Researcher: A leucine closes the last helix of this target, just ahead of a short tail. The protein is a response regulator transcription factor from Actinomycetes, possibly one domain of it, and the binder is a nanobody.

The target sequence: ATPAGNRARELARLAGQRSPGSTTGGQVELTAREREVARLAAQGLRTRDIAGRLRVSPRTVDTHLAHIYGKLGVSSRVELVRLLSVAP

The starting nanobody: EVQLVESGGGLVQPGGSLRLSCAASGRTSSLSFMAWFRQAPGQEREFVAGIILNVGYPLYADSVRGRFTNSRDNSKNTLYLQMNSLRAEDTAVYYCAAIPSDEGVERSRPEDYDYWGQGTLVTVSS

Predicted starting complex, target first:
Amino acid sequence: ATPAGNRARELARLAGQRSPGSTTGGQVELTAREREVARLAAQGLRTRDIAGRLRVSPRTVDTHLAHIYGKLGVSSRVELVRLLSVAP
Amino acid sequence: EVQLVESGGGLVQPGGSLRLSCAASGRTSSLSFMAWFRQAPGQEREFVAGIILNVGYPLYADSVRGRFTNSRDNSKNTLYLQMNSLRAEDTAVYYCAAIPSDEGVERSRPEDYDYWGQGTLVTVSS
Repeated sequence: ATPAGNRARELARLAGQRSPGSTTGGQVELTAREREVARLAAQGLRTRDIAGRLRVSPRTVDTHLAHIYGKLGVSSRVELVRLLSVAP
Repeated sequence: EVQLVESGGGLVQPGGSLRLSCAASGRTSSLSFMAWFRQAPGQEREFVAGIILNVGYPLYADSVRGRFTNSRDNSKNTLYLQMNSLRAEDTAVYYCAAIPSDEGVERSRPEDYDYWGQGTLVTVSS
């Protein structure tokens, strides 16, 4: 069962934890390359290591990260890692 | 109001494959995350896999990473769970679940999910 009390409590909790980028509800999927960069970044690889792994320049990785951050509504690696995890 | 309907469960041999479907209807545009949970007899429901809907990013429990693939049909409100290399310990009732578009929930906690399907049984017989 999903009592109304549970939902009301969840909505109140969510309202108190708004993220800076939550104003966009679009269906702006990450591209396959963006998912790959996001996964490696969430694993803790530095930009240079990601660039070496993907055989692109570090600037290219930074460009992907900027797009990823915009699409996910986050502004830092810490926020990215938290957003892309199953548990806090 | 969101309704979730699972399908695709059945009996499969160890090492085999099975694909589950979860059809979502109603106010699905309000959803932020959809997930699969499973419950074996005498166990609590556990997170299996999920997807961050607005960007299509999949998440997996460690126990299924590399064997299960979460995906969705962009033209339909249907979430799929492709289960490969199945083992006896994957035997469970599998549930589809969803969280509204608001942030701040813990995705591994069944208590944080507002919408649930009725479940589909997967049996891996050894």

Modeller: Structures and outcomes here are all computed, with each effect judged from the predicted interface and nothing measured in a lab. Numbering runs sequentially along each chain, without an antibody scheme. Each round alters the nanobody and is compared with the reference, the best design so far.

Researcher: What about Leu59Pro in CDR2 with Ser108Ala in CDR3?

Modeller: The starting nanobody has no reliable placement, so neither old residue has a known partner. The pair is expected to reduce affinity. The variant is also unplaced, leaving no contacts to explain why.

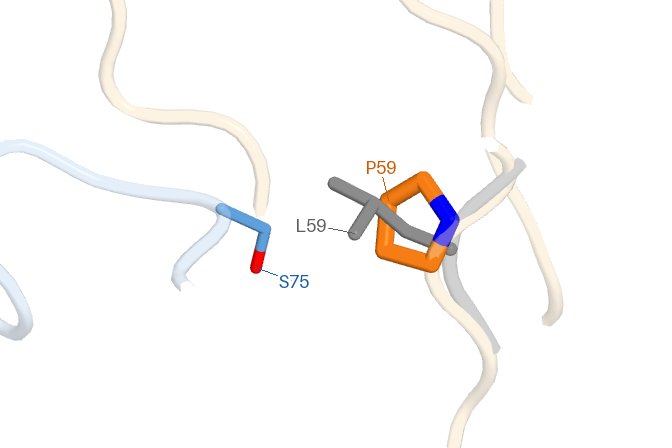
Leu59Pro near target Ser75, with the old side chain gray, the new one orange and target residues blue. Throughout, dashed lines are the polar contacts of just the one model drawn; the text follows the consensus of the predictions, so the two can differ.

Researcher: And Val55Lys in CDR2 with Glu103Val in CDR3?

Modeller: Again, the old contacts are unknown. These changes are predicted to destabilize the complex. No dependable binding mode emerges, and the start remains the reference.

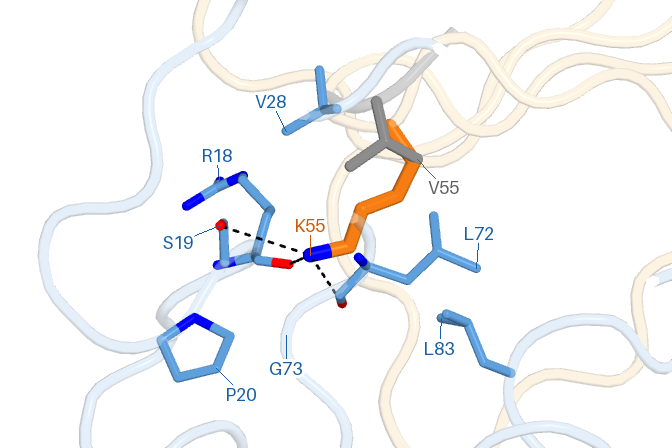
Val55Lys with target residues including Val28, Leu72 and Leu83.

Researcher: Suppose Val55Trp comes with Ser101Tyr, Glu103Ala and Glu106Asp in CDR3.

Modeller: None of the old residues has an assignable contact. Together the changes are expected to enhance affinity, and this becomes the reference. Trp55 lies against target Leu30, Arg35, Ala38, Leu72, Leu80 and Leu84, a largely hydrophobic patch that plausibly suits a broad ring. Asp106 meets Ala87 and Pro88 in the target's tail, while Tyr101 and Ala103 lack consistent partners. No single change can take the credit.

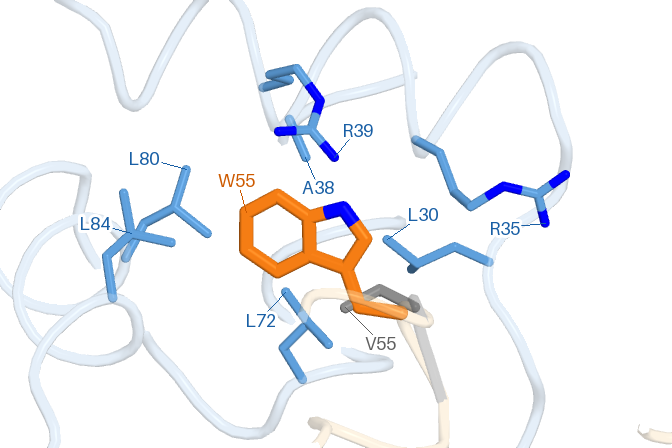
Val55Trp among target Leu30, Arg35, Ala38, Arg39, Leu72, Leu80 and Leu84.

Researcher: How do Ile52Val in CDR2 and Glu111Trp in CDR3 fare?

Modeller: Ile52 rests on target Leu83, and Glu111 grazes target Pro3. The pair is expected to reduce affinity sharply, so the reference stays. The placement becomes uncertain. Valine may fall short of Leu83, or the bulky tryptophan may disturb CDR3.

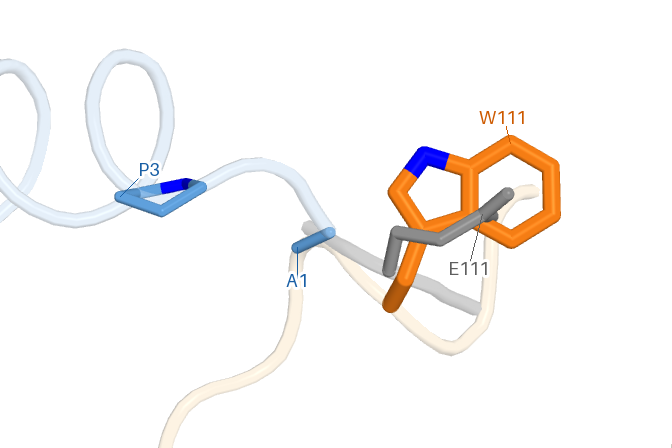
Glu111Trp beside target Ala1 and Pro3.

Researcher: What if CDR2 takes Ile52Leu, Asn54Ser, Trp55Tyr and Tyr57Ile?

Modeller: Ile52 touches target Leu83, Tyr57 touches Leu84, and Trp55 covers the hydrophobic patch. Asn54 hydrogen-bonds backbone to backbone with target Leu30, and also to the backbone of Lys71. The set is predicted to destabilize the complex and is dropped. No clear binding mode survives, perhaps because so much of the contacting loop changes at once.

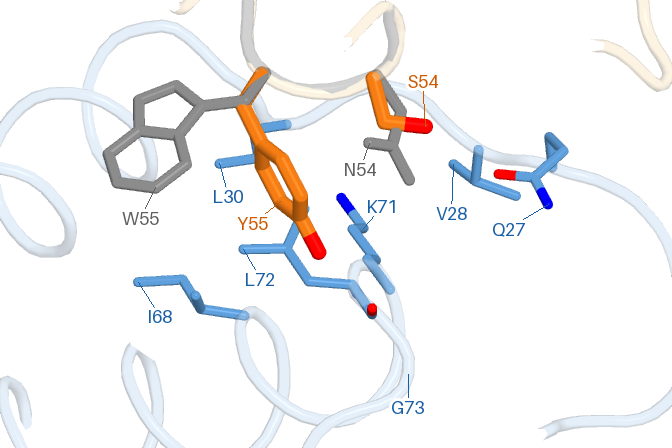
Trp55Tyr and Asn54Ser near target Val28, Leu30, Lys71 and Leu72.

Researcher: And Asn54Ser alone?

Modeller: Asn54 makes those bonds to target Leu30 and Lys71. By itself, the change is expected to reduce affinity, and it is not kept. The nanobody has no settled position. In this background, the shorter serine may reach the Lys71 backbone less easily.

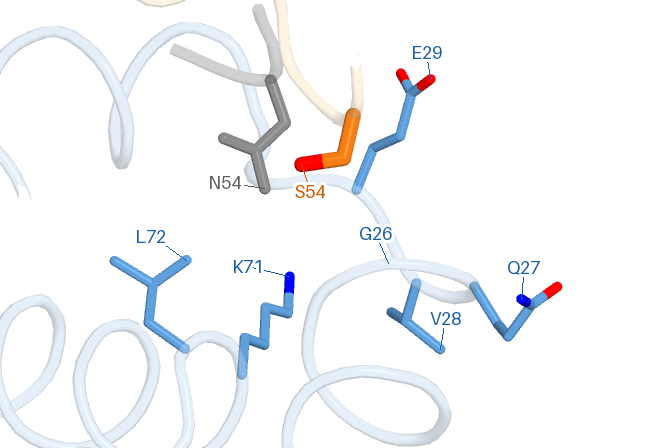
Asn54Ser near target Val28, Glu29, Lys71 and Leu72.

Researcher: What happens on reverting with Trp55Val and Tyr101Ser?

Modeller: Trp55 spans the patch, while Tyr101 has no regular partner. Predicted affinity is essentially unchanged, and the reference stands. The nanobody shifts so that Val55 touches target Leu30 and Leu72 and bonds to the Leu30 backbone. Tyr57 also reaches Leu30, while Ile52 loses Leu83 and Asn54 loses its hydrogen bonds. So tryptophan is not indispensable here, and the remaining Ala103 and Asp106 apparently suffice to improve on the start.

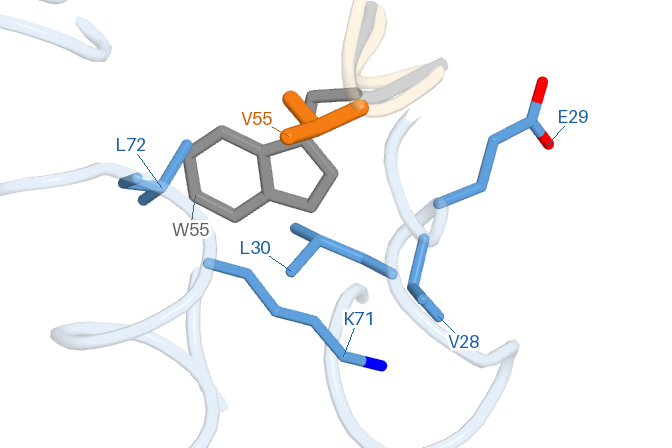
Trp55Val with target Val28, Glu29, Leu30, Lys71 and Leu72.

Researcher: What of Leu31Ser in CDR1 with Tyr57Pro?

Modeller: Leu31 has no lasting contact, and Tyr57 leans on target Leu84. The pair is predicted to destabilize the complex severely and is discarded. The docking becomes unreliable. Proline removes the aromatic ring and restricts the backbone, which could distort CDR2, though Ser31 may contribute.

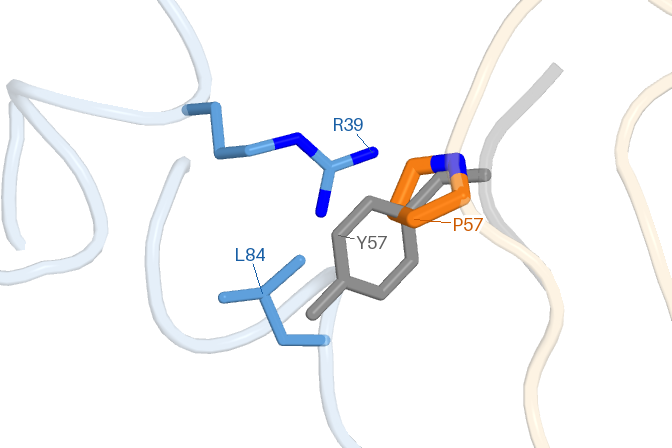
Tyr57Pro near target Arg39 and Leu84.

Researcher: And Tyr57Leu with Ile99Leu in CDR3?

Modeller: Tyr57 contacts target Leu84, whereas Ile99 has no steady partner. This pair is expected to reduce affinity greatly, so it is left behind. No trustworthy placement remains. Hydrophobicity alone may not replace the flat ring, but Leu99 could also reshape CDR3.

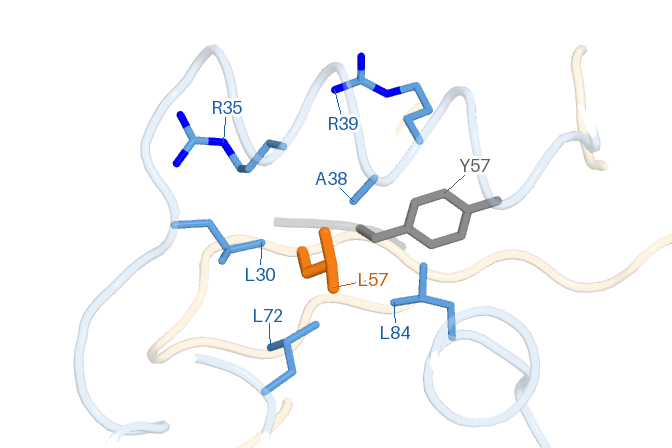
Tyr57Leu with target residues including Arg35, Arg39 and Leu84.

Researcher: What does Arg107Lys do in CDR3?

Modeller: Arg107 hydrogen-bonds to the backbones of target Leu83 and Ser85, and both lies against Val86 and pairs with its backbone. The change is predicted to stabilize the complex and enters the reference. Lysine keeps all those interactions as the nanobody shifts, so the contacts do not explain the gain. Its compact amine may fit better among the carbonyls exposed at the helix end.

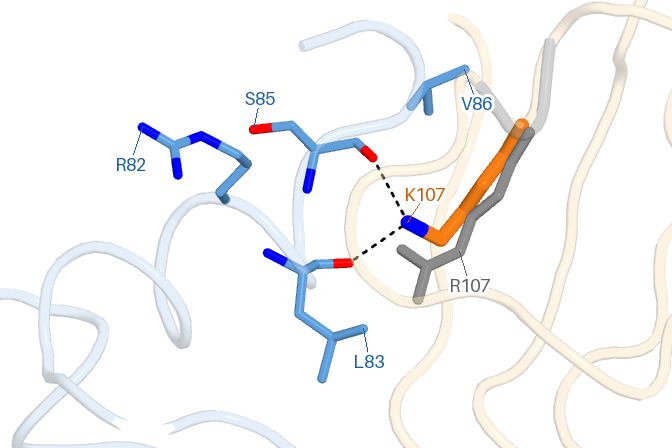
Arg107Lys beside target Arg82, Leu83, Ser85 and Val86.

Researcher: How about Trp55Lys with Tyr101Gly?

Modeller: Trp55 now covers target Leu30, Arg35, Ala38, Arg39, Leu72 and Leu84, and Tyr101 touches target Ser22. These changes are expected to reduce affinity substantially and are not adopted. The binding mode is no longer defined. A positive charge probably sits poorly among leucines and arginines, and glycine may loosen CDR3.

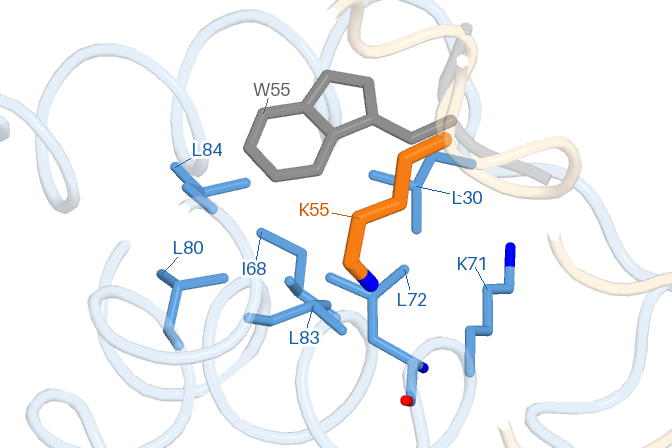
Trp55Lys near target Leu30, Leu72, Leu80, Leu83 and Leu84.

Researcher: Consider Tyr57Met with Pro100Tyr, Lys107Tyr and Tyr113Glu in CDR3.

Modeller: Tyr57 rests on target Leu84, and Lys107 holds the backbone from Leu83 to Val86. Pro100 has no stable contact, and Tyr113 brushes target Arg9. The combination is predicted to destabilize the complex strongly, and the reference holds. The variant cannot be placed reliably. Losing the ring at 57 and the amine at 107 is a plausible cause, though neither is isolated.

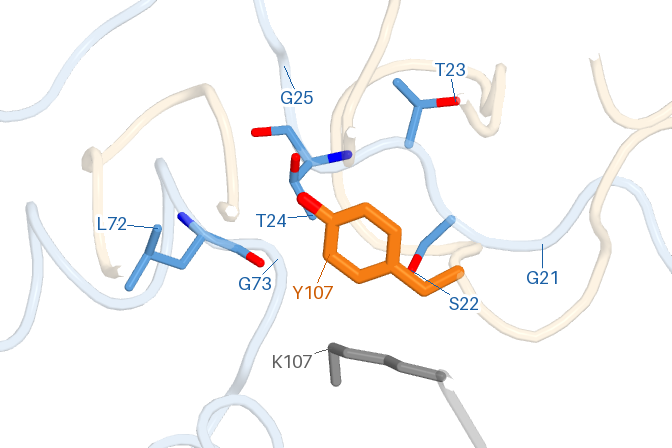
Lys107Tyr with target residues including Ser22, Thr23, Leu72 and Gly73.

Researcher: What about Leu31Asn together with Asn54Ser?

Modeller: Leu31 skims target Gly26, and Asn54 bonds to the Leu30 and Lys71 backbones. The pair is expected to enhance affinity and is carried forward. In a shifted arrangement, Ser54 keeps only the Leu30 bond, Asn31 has no consistent partner, and Asp106 leaves target Pro88. Those contacts do not account for the gain. Serine is unfavorable in the earlier background, so its effect seems to depend on context, perhaps Asn31 or Lys107.

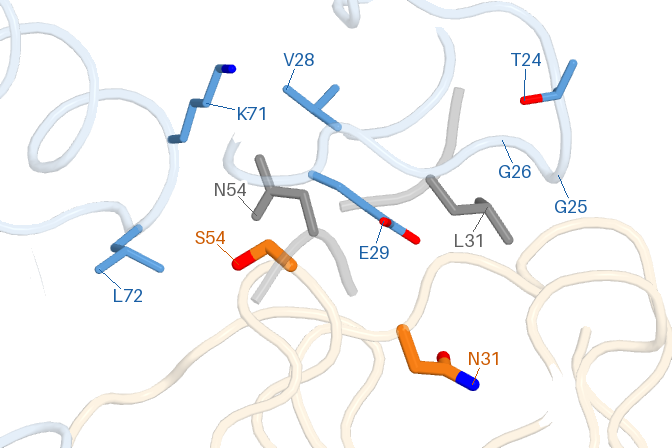
Asn54Ser and Leu31Asn near target Gly26, Val28, Glu29 and Lys71.

Researcher: And Asp114Ser in CDR3?

Modeller: Asp114 makes no persistent contact with the target. The change is predicted to leave the complex about as stable, so the reference keeps aspartate. Serine finds no partner either, which fits a position outside the interface.

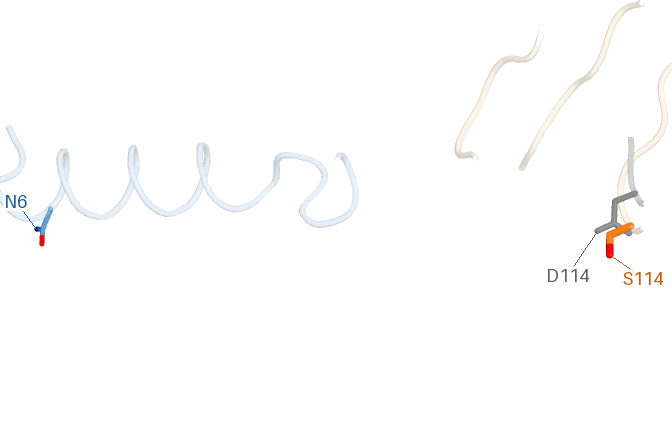
Asp114Ser near target Asn6.

Researcher: What follows from Trp55Asp with Lys107Ile?

Modeller: Trp55 covers its patch, while Lys107 bonds to the target backbone and lies against Leu83 and Val86. The pair is expected to reduce affinity markedly and is set aside. The placement becomes doubtful. Aspartate probably suits the leucines poorly despite the nearby arginines, and isoleucine's side chain cannot donate hydrogen bonds.

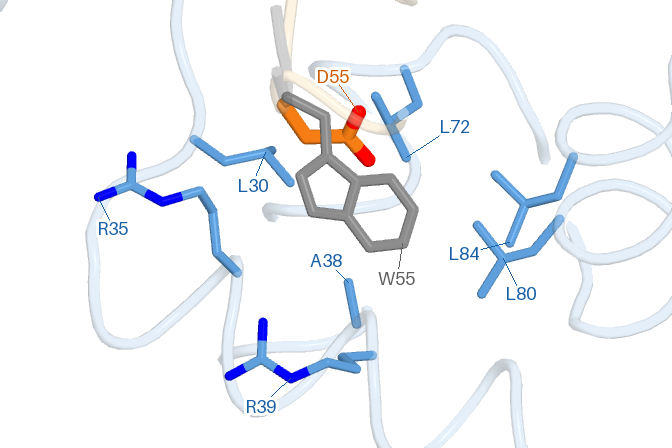
Trp55Asp among target residues including Leu30, Arg35, Arg39 and Leu72.

Researcher: What about Pro100Arg and Asp112Asn, both in CDR3?

Modeller: Neither old residue holds a contact with the target. Together the changes are predicted to stabilize the complex, giving a new reference. The new residues have no steady partners either, but the nanobody shifts: its Ser30 meets target Lys71, and Ser54 gains a bond to the Lys71 backbone. The benefit is probably indirect, through loop shape or charge.

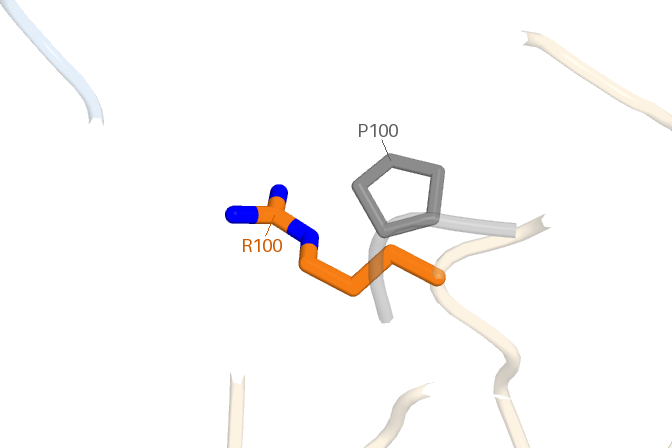
Pro100Arg, with no target residue close enough to be drawn.

Researcher: And Leu59Asn?

Modeller: Leu59 sits against target Leu84 and Val86. This single change is expected to reduce affinity considerably, so leucine stays. Asn59 still touches Val86 and bonds to the Leu84 backbone, but the nonpolar contact with Leu84 goes, and Lys107 no longer lies against Leu83. The new hydrogen bond apparently cannot repay the lost hydrophobic burial.

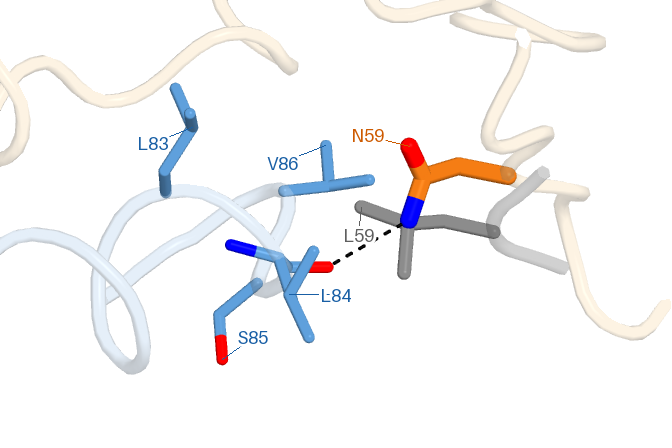
Leu59Asn beside target Leu83, Leu84, Ser85 and Val86.

Researcher: How do Ser30Ile in CDR1 and Ile52Arg fare?

Modeller: The nanobody's Ser30 touches target Lys71, and Ile52 touches Leu83. A large destabilization of the complex is predicted, and neither change is kept. No credible docking remains. Arginine may be too long and charged to sit on Leu83, or isoleucine may crowd Lys71.

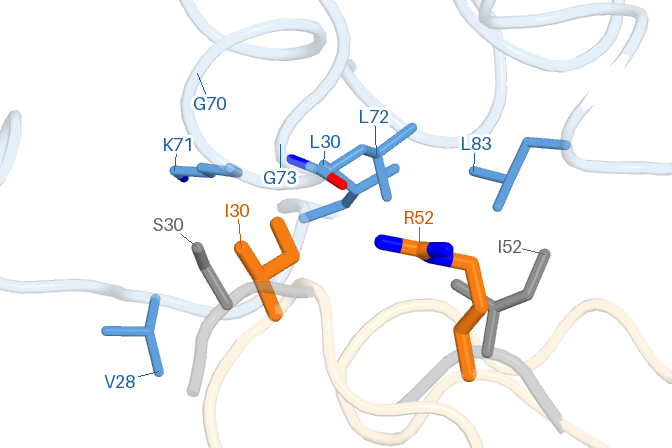
Ser30Ile and Ile52Arg near target Leu30, Lys71, Leu72 and Leu83.

Researcher: And Lys107Val with Ser108Lys?

Modeller: Lys107 grips the target from Leu83 to Val86, and Ser108 lightly touches Val86 and Ala87. The pair is expected to reduce affinity steeply and is dropped. The nanobody's position becomes uncertain. Valine cannot replace the amine's hydrogen bonds, and a lysine one position along presumably cannot either.

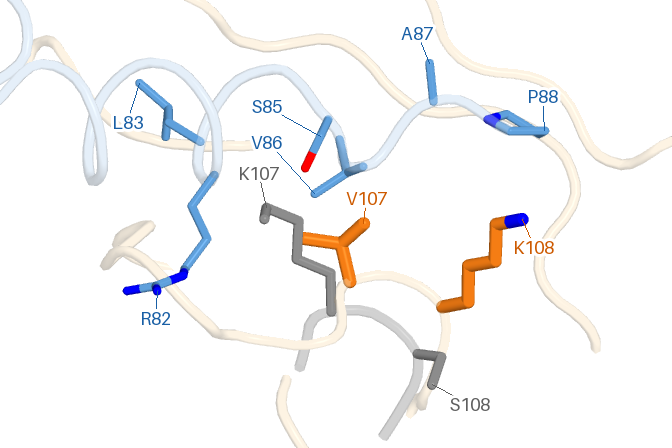
Lys107Val and Ser108Lys near target Leu83, Ser85, Val86 and Ala87.

Researcher: Which design comes out best overall?

Modeller: The reference that gains Pro100Arg and Asp112Asn, which also carries Leu31Asn, Asn54Ser, Val55Trp, Ser101Tyr, Glu103Ala, Glu106Asp and Arg107Lys. It is expected to enhance affinity greatly over the start, and its modelled interface is confident.

Its sequence: EVQLVESGGGLVQPGGSLRLSCAASGRTSSNSFMAWFRQAPGQEREFVAGIILSWGYPLYADSVRGRFTNSRDNSKNTLYLQMNSLRAEDTAVYYCAAIRYDAGVDKSRPENYDYWGQGTLVTVSS

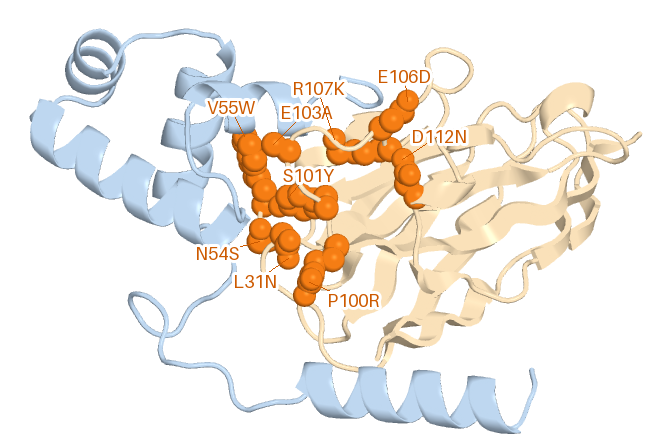
The whole final complex, with the target pale blue, the binder pale orange and side chains that differ from the start as orange spheres.

Researcher: So what does this target want from a binder?

Modeller: The predictions favor hydrophobic cover from CDR2: Ile52 on target Leu83, Tyr57 on Leu84, Leu59 on Leu84 and Val86, and Trp55 across the patch around Leu30 and Leu72, although valine can serve there in a shifted arrangement. They also favor hydrogen bonds to exposed target backbone, from Lys107 at the helix end and from Ser54 at Leu30 and Lys71, with serine suiting only some backgrounds.

Around that core, framework Phe47 touches target Val86, and framework Arg72 forms a salt bridge with Glu29, though neither is varied. Tyr101 bonds to the target's Leu72 backbone and touches Leu83, while Ala103 meets Glu79 and Asp106 meets Ala87.

The clearest single changes favor leucine over asparagine at 59 and lysine over arginine at 107. On the weaker evidence of combined changes, the predictions favor avoiding charge at 52 or 55, loss of the ring at 57, and hydrophobic replacements at 107.